# Redesigning a minibinder against Emcibacter ribosomal-protein-alanine N-acetyltransferase

The target is ribosomal-protein-alanine N-acetyltransferase from Emcibacter.

Target sequence: MTGKDLSFHVCGVETASLLAELHGLGFEHTPERAWSIEEFNTLLAMPGVFGLVAMLGDDPAGFLLVRQVVDEAEILTITVRPDYRRQGLAGRLLGQLKAMLRDGGKTEKLFLEVREDNKAARALYTRQGFEKIGLRENYYSGQNGGALDAILMACTLS

Starting binder: MSYLERAKEIARKYREKVERAKSDDEKIKLLEEFIRESDEVLEEIKDRIKEHDPYTVFIGFMLEIFGKSERGKEKIKREYRRKRERYLRR

A model of the two together, with the target as the first chain:
Amino acid sequence: MTGKDLSFHVCGVETASLLAELHGLGFEHTPERAWSIEEFNTLLAMPGVFGLVAMLGDDPAGFLLVRQVVDEAEILTITVRPDYRRQGLAGRLLGQLKAMLRDGGKTEKLFLEVREDNKAARALYTRQGFEKIGLRENYYSGQNGGALDAILMACTLS
Amino acid sequence: MSYLERAKEIARKYREKVERAKSDDEKIKLLEEFIRESDEVLEEIKDRIKEHDPYTVFIGFMLEIFGKSERGKEKIKREYRRKRERYLRR
Repeated sequence: MTGKDLSFHVCGVETASLLAELHGLGFEHTPERAWSIEEFNTLLAMPGVFGLVAMLGDDPAGFLLVRQVVDEAEILTITVRPDYRRQGLAGRLLGQLKAMLRDGGKTEKLFLEVREDNKAARALYTRQGFEKIGLRENYYSGQNGGALDAILMACTLS
Repeated sequence: MSYLERAKEIARKYREKVERAKSDDEKIKLLEEFIRESDEVLEEIKDRIKEHDPYTVFIGFMLEIFGKSERGKEKIKREYRRKRERYLRR
């Protein structure tokens, strides 16, 4: 930790510009497309969608976007700014989200999808209680023009 | 941005239809029509590499337009699970 206080803030459509900026920074130099402000505006305006931002002091360091549908939830995207990586912030974001969903008492399962080649993220999700439940073939762009599978993972909250 | 624009257009159409609907049964039939239209879009793009899951947009619009009733919510829940399983291999 940098010595700055870590805090978490629930956010909605009012933060679409910030989330798009963070998403752009997080996916810079990756084969994945950064989402536009319009995409964040559309998603954040929908029922059950909210963001969770990790702040180090006054500095937004990362976020996740989540959608709740009745008794299930799905992480739509999660990223940490490059300059704040390797400090466990993604794990802290996941832990905070799980605590919030458990406290809400309505969500039974939490889902996410992850690139097959993202071994660090898959290891993190496994430590956070997620299990692989399937895959989608040729879902993501690969570096050499090929395609990569998406691994679907789930975590039981109740 | 073509699938997002298509989804918004479909949503606009069904907001109007639901506004004129006179019963829950009629709204459920409209939801079934919405689902079929979303399936057509998803089928058209099924082989494209994706960085953003397009079904999440359709589920969001379903919740907005049809999610006020318990029957609508329950059908959307089943559809959410069905769309998650679409093209999924174990």

All structures and binding effects here are computed estimates that only experiments could confirm.

## 1. R84Y

The R84Y variant should bind far less tightly than the starting design, our first reference. Arg84, in binder helix 4, forms a salt bridge with target Glu72, packs against Phe111 and Leu152, and makes a backbone hydrogen bond with Arg136. With tyrosine, no reliable pose emerges. The site probably needs arginine's combination of positive charge and flexible reach.

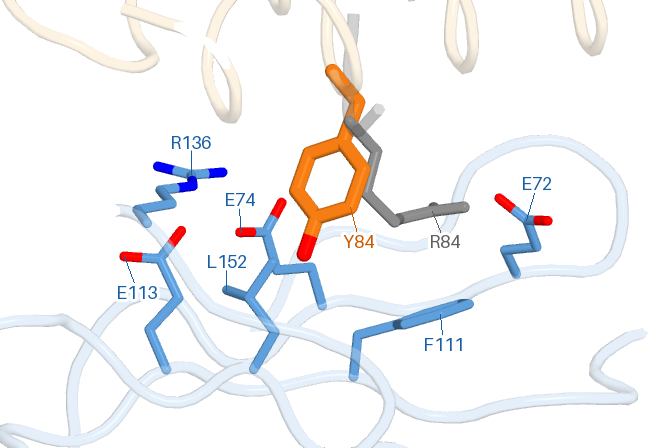
R84Y, with the old side chain in gray, the new in orange, and target residues including Glu72, Phe111 and Leu152 in blue. Each close-up shows one of several predicted models, with close polar atoms joined by dashes; the text follows the consensus of the predictions, so the two can differ.

## 2. L88Q

L88Q is predicted to impair binding. Leu88, in the binder's C-terminal tail, lies against target Gly134, Leu135, Arg136 and Leu152. The glutamine variant cannot be placed with confidence, so I can only infer that this patch prefers a hydrocarbon to a polar amide.

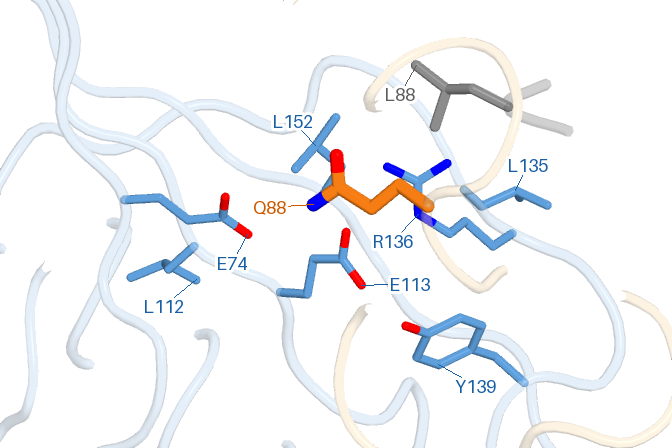
L88Q overlaid on the earlier pose, with target Leu135, Arg136 and Leu152.

## 3. P54A

Against the target, the P54A form is predicted to perform far better, and it becomes the reference. Neither residue at this helix 3 position keeps a steady target contact. Elsewhere, binder Leu4 gains packing with target Glu38 and His52 gains a hydrogen bond to Glu74, while Leu88 loses touch with Arg136. The effect looks indirect: freeing the backbone from proline's ring may let the helix seat differently.

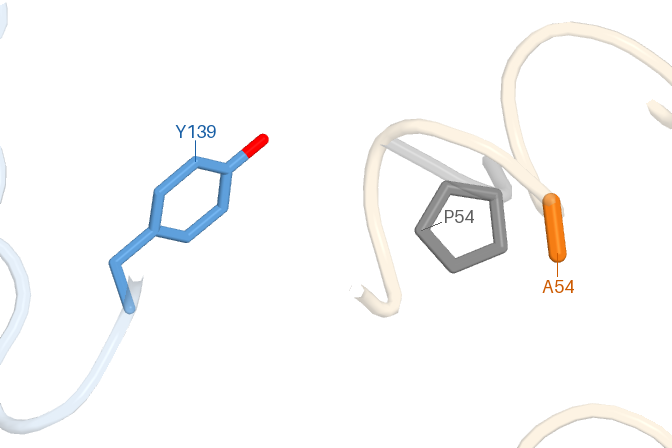
P54A, shown with target Tyr139.

## 4. F61L

The binder with F61L underperforms the reference in the prediction. Phe61, in helix 3, covers target Thr42 and Met46, whereas leucine reaches only Met46. Binder Lys8 also comes away from Thr42. Thinner coverage of that threonine may account for the loss.

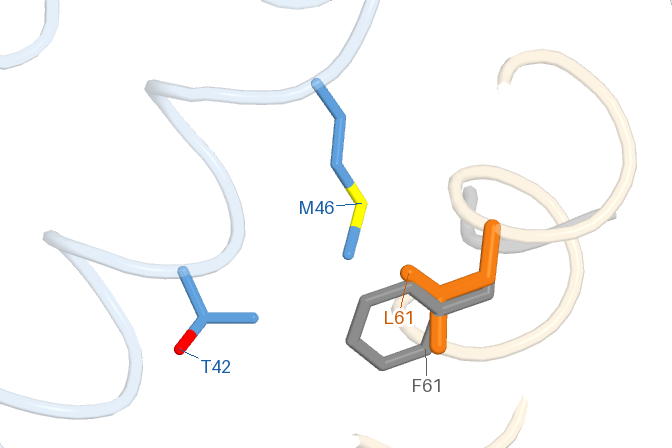
F61L, shown with target Thr42 and Met46.

## 5. L4M, F61W and R89H

The binder bearing L4M, F61W and R89H is expected to engage the target far less tightly. In helix 1, Met4 keeps target Glu39 and Thr42 but loses leucine's contact with Glu38. Trp61 keeps Met46 but loses Thr42. In the tail, His89 preserves the backbone pairing with target Leu135 but not arginine's salt bridge to Glu137.

Binder Tyr3 also loses its hydrogen bond to target Glu39, and Lys8 its hold on Glu38 and Thr42, although Ile59 picks up Val69. Helix 1 seems to loosen, but no single change can be blamed.

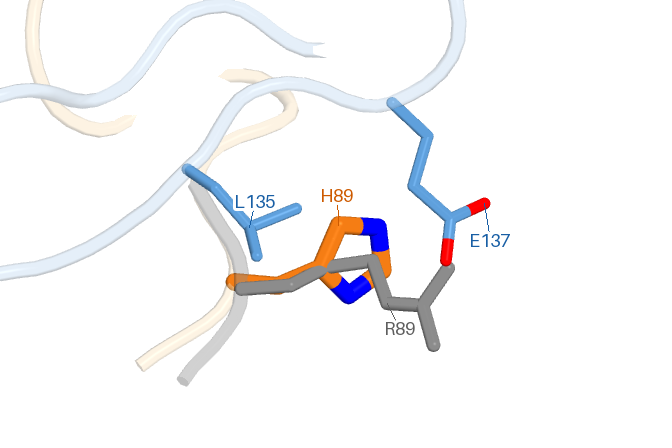
R89H, shown with target Leu135 and Glu137.

## 6. L4M, K8Y and K77E

With L4M, K8Y and K77E in place, the binder is predicted to bind far more loosely, and no dependable pose is found. In the reference, Leu4 rests on target Glu38, Glu39 and Thr42, Lys8 pairs with Glu38, and Lys77 in helix 4 pairs with Asp71. Removing both salt bridges and putting an acid near Asp71 is a plausible cause, though the effects cannot be separated.

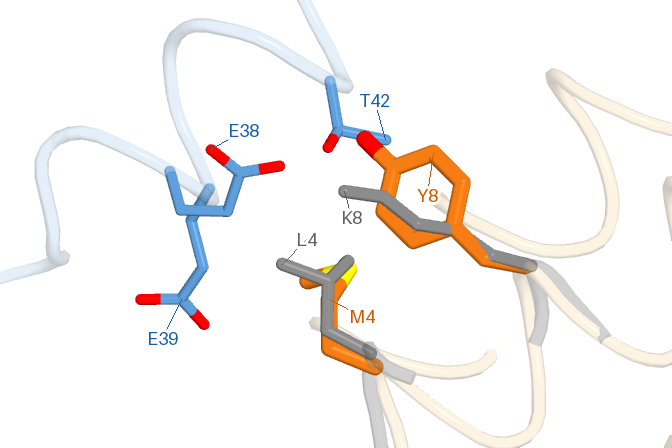
L4M and K8Y overlaid on the earlier pose, with target Glu38, Glu39 and Thr42.

## 7. E51D, D53A and T56S

The variant combining E51D, D53A and T56S should bind more tightly, and all three changes enter the reference. Glu51, in the loop before helix 3, has no steady partner. The shorter Asp51 forms a salt bridge with target Arg33, packs and hydrogen-bonds with Trp35, and makes a backbone hydrogen bond with Tyr139.

Ala53 gives up aspartate's bridge to target Arg33 but stays against Trp35. Ser56 keeps threonine's contacts with Arg67 and Leu76. In effect, Arg33 switches partners, which may be favorable, but the gain belongs to the set.

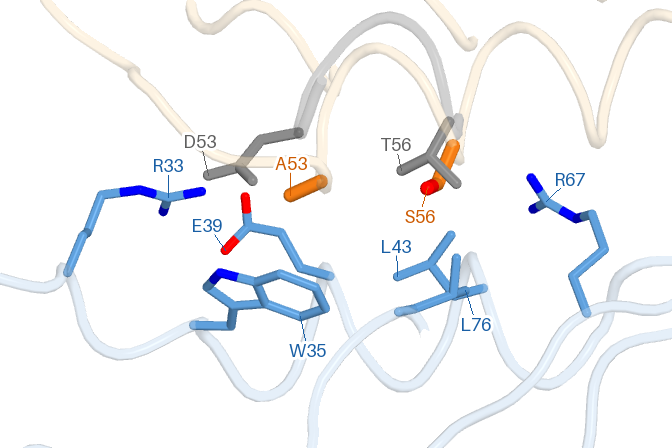
T56S and D53A, with target residues including Arg33, Trp35, Arg67 and Leu76.

## 8. D51S

D51S is predicted to impair binding severely. Serine manages a hydrogen bond to target Arg33, but the salt bridge and the contacts with Trp35 and Tyr139 disappear. As a lone change, this is good evidence that the carboxylate helps anchor the loop.

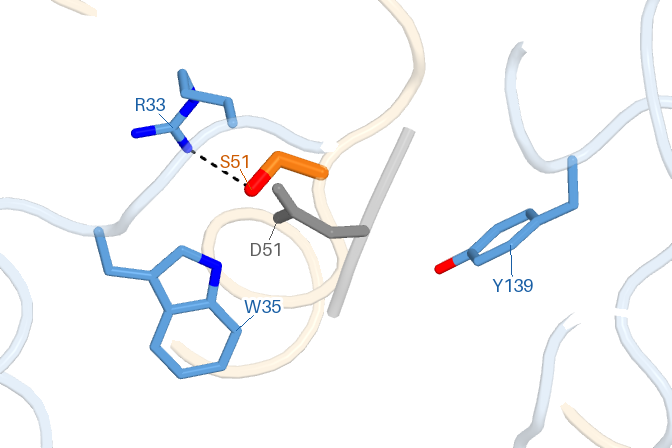
D51S, shown with target Arg33, Trp35 and Tyr139.

## 9. K50M, F61N and K73E

The form carrying K50M, F61N and K73E performs far worse than the reference in the calculation. Met50 loses lysine's packing on target Tyr139, and the small, polar Asn61 only grazes Met46 where phenylalanine covers it and Thr42. Binder Leu88 also leaves target Leu152. Closer contact between Glu73 in helix 4 and target Val70, and between binder His52 and Trp35, apparently cannot compensate. The individual contributions remain unknown.

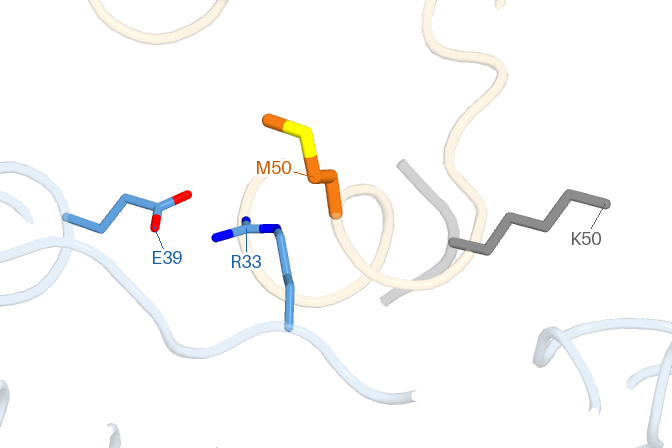
K50M with the old binder overlaid on the new pose, alongside target Arg33 and Glu39.

## 10. Y3E

The binder with Y3E is predicted to fall far short of the reference. Tyr3, in helix 1, packs against and hydrogen-bonds to target Glu39. Glutamate makes no lasting contact, perhaps because the two acids repel. The pose shifts, and binder Leu4 and Lys8 lose contacts with the target's Glu38–Glu39 pair. Binder Asp47 finds target Arg33, and Arg48 finds Leu76 and Tyr139, but these seem poor substitutes.

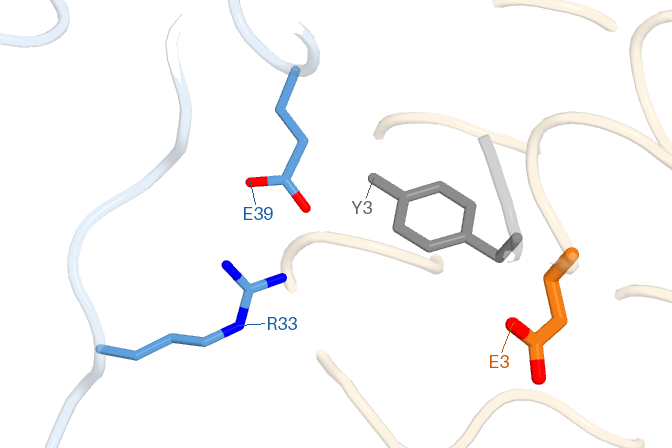
Y3E, shown with target Arg33 and Glu39.

## 11. H52F

The binder bearing H52F is expected to hold the target far less tightly. In the current reference, His52, at the start of helix 3, packs against and hydrogen-bonds to target Glu113. Phenylalanine lies against Glu74 and Leu76 instead. A bulky nonpolar ring may fit badly beside these acids.

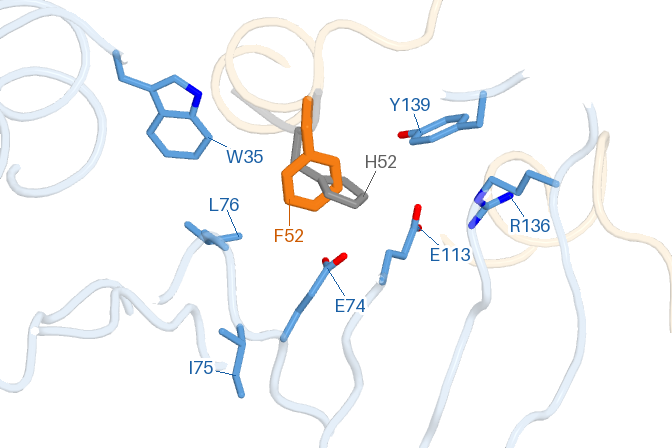
H52F, with target residues including Glu74, Leu76 and Glu113.

## 12. H52P

With H52P, the binder is predicted to bind more tightly, and this becomes the reference. Proline also gives up target Glu113 and touches only Leu76, so losing that hydrogen bond cannot by itself explain the phenylalanine result. Proline is compact and well suited to the first position of a helix, so it may steady the backbone without crowding the site.

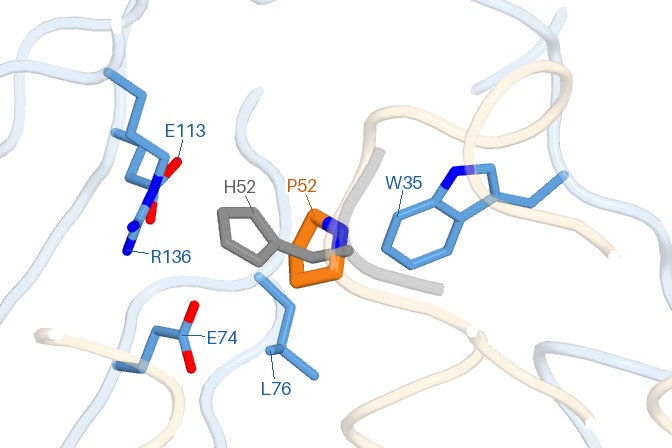
H52P, with target residues including Glu74, Leu76 and Glu113.

## 13. A53D, E64K and K77R

The variant with A53D, E64K and K77R should bind far less tightly. Lys64 still touches target Pro47, and Arg77 retains Val70 and the bridge to Asp71. Asp53 regains a salt bridge with target Arg33 but sits close to the like-charged Glu39.

The neighboring binder loop suffers: Ile49 leaves target Arg33, and Lys50 and Asp51 lose hydrogen bonds with Tyr139 and Trp35, respectively. I suspect Asp53, but it is not tested alone.

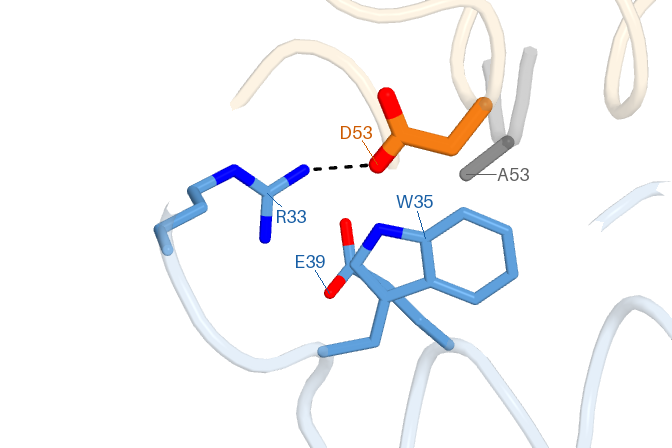
A53D, shown with target Arg33, Trp35 and Glu39.

## 14. L63K

L63K is predicted to weaken binding sharply. Leu63, in helix 3, only brushes target Pro47, Arg67, Gln68 and Val69. Lysine brings a positive charge close to Arg67, and repulsion is the likely problem. Binder Lys50 also loses its backbone hydrogen bond with target Tyr139, while Leu88 and Arg89 lose packing with Arg136 and Leu135.

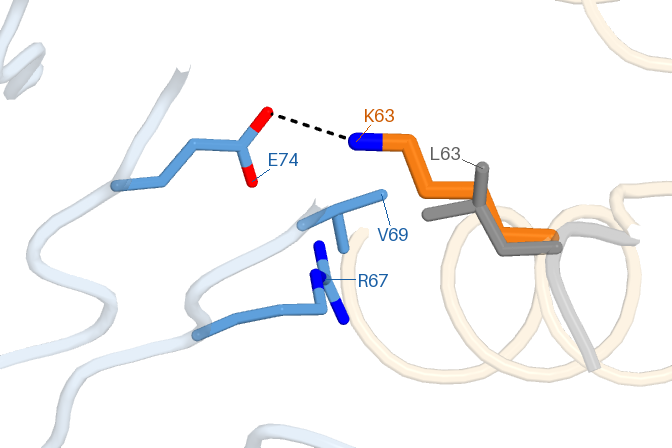
L63K with the old binder overlaid on the new pose, alongside target Arg67, Val69 and Glu74.

## 15. E64Y

Against the target, the E64Y form is predicted to perform far worse. Both side chains at this helix 3 position lie against target Pro47, and the only loss is distant, between binder Arg89 and target Leu135. The contacts do not explain so large a drop.

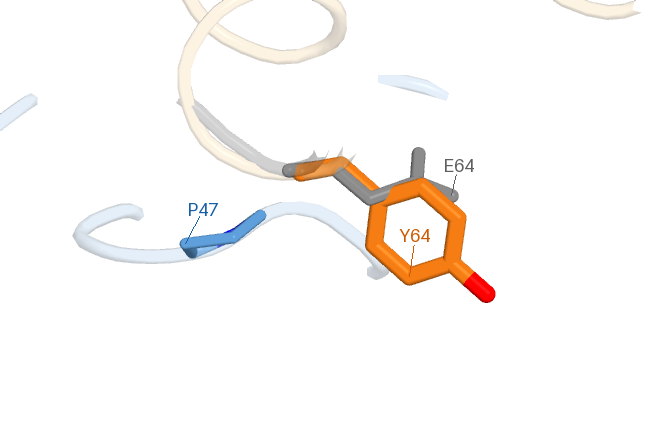
E64Y, shown with target Pro47.

## 16. F61L

The binder with F61L, now in the newer background, roughly matches the reference in predicted binding, and Phe61 stays. Here phenylalanine touches only target Met46, which leucine also reaches. That may be why the earlier penalty does not recur.

Other contacts trade off. Binder Tyr55 gains target Glu74 and Tyr80 gains Arg67, while Lys50, Glu64 and Arg84 lose contacts with Tyr139, Pro47 and Leu152, respectively.

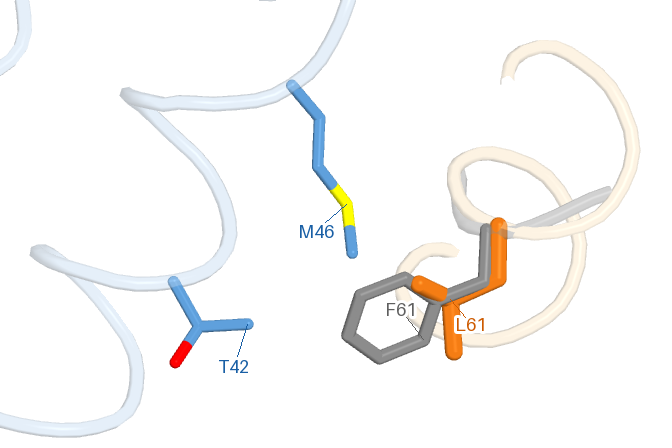
F61L, shown with target Thr42 and Met46.

## 17. I49S, D51W and R89Y

The binder bearing I49S, D51W and R89Y is expected to engage the target far more weakly. Ser49 keeps isoleucine's contact with target Arg33 and adds a backbone hydrogen bond with Trp35. Trp51, however, loses Arg33 and Trp35 and merely skims Tyr139, while Tyr89 lets go of Leu135 and Glu137.

The loop rearranges, with binder Lys50 leaving target Tyr139 and Tyr140 for Ala34 and Glu39, and Arg48 reaching Tyr139. Losing Asp51 echoes the D51S result, but any of the three changes could contribute.

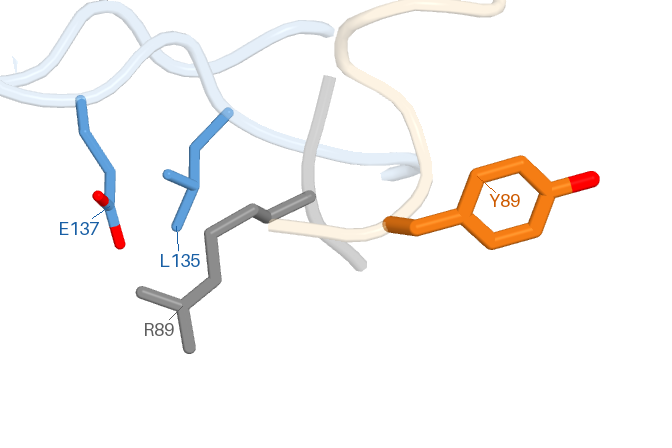
R89Y, shown with target Leu135 and Glu137.

## What the target wants

The best design is variant 12, carrying E51D, H52P, D53A, P54A and T56S. It has a confidently modelled interface and is predicted to bind far better than the starting design.

Final binder: MSYLERAKEIARKYREKVERAKSDDEKIKLLEEFIRESDEVLEEIKDRIKDPAAYSVFIGFMLEIFGKSERGKEKIKREYRRKRERYLRR

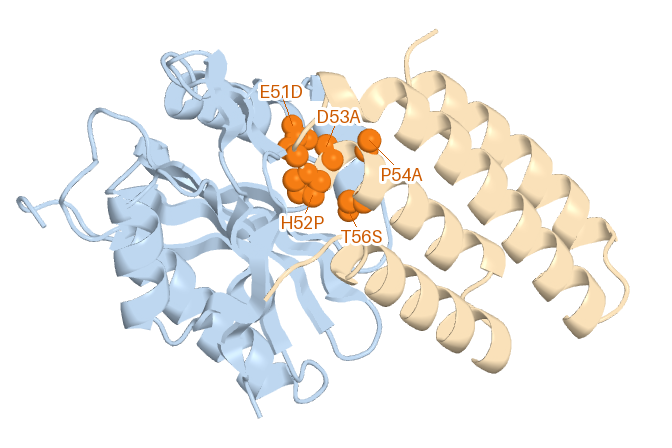
The final complex, with the target in pale blue, the binder in pale orange and the changed side chains as orange spheres.

The predictions favor a compact start to binder helix 3: Asp51 holding target Arg33 and Trp35, Pro52 against Leu76, and alanine at 54. Ala53 and Ser56 belong to the favored combination without being tested individually. Further along, position 61 appears to suit a hydrophobic side chain over target Met46, with phenylalanine the safer choice.

On either side, they favor keeping the original anchors. In helix 1, Tyr3, Leu4 and Lys8 cover target Glu38, Glu39 and Thr42. In helix 4, Lys77, Arg81 and Arg84 supply positive charge to target Asp71 and Glu72, and Tyr80 hydrogen-bonds to Glu74. In the tail, Leu88 provides nonpolar packing against target Leu135 and Leu152, while Arg89 pairs with the Leu135 backbone. Of these, Tyr3, Arg84 and Leu88 have support from single changes.

The predictions argue against like charges near target Glu39 or Arg67, a polar glutamine at binder position 88, loss of the aspartate at 51, and the aromatic replacements tried at 52, 64 and 84.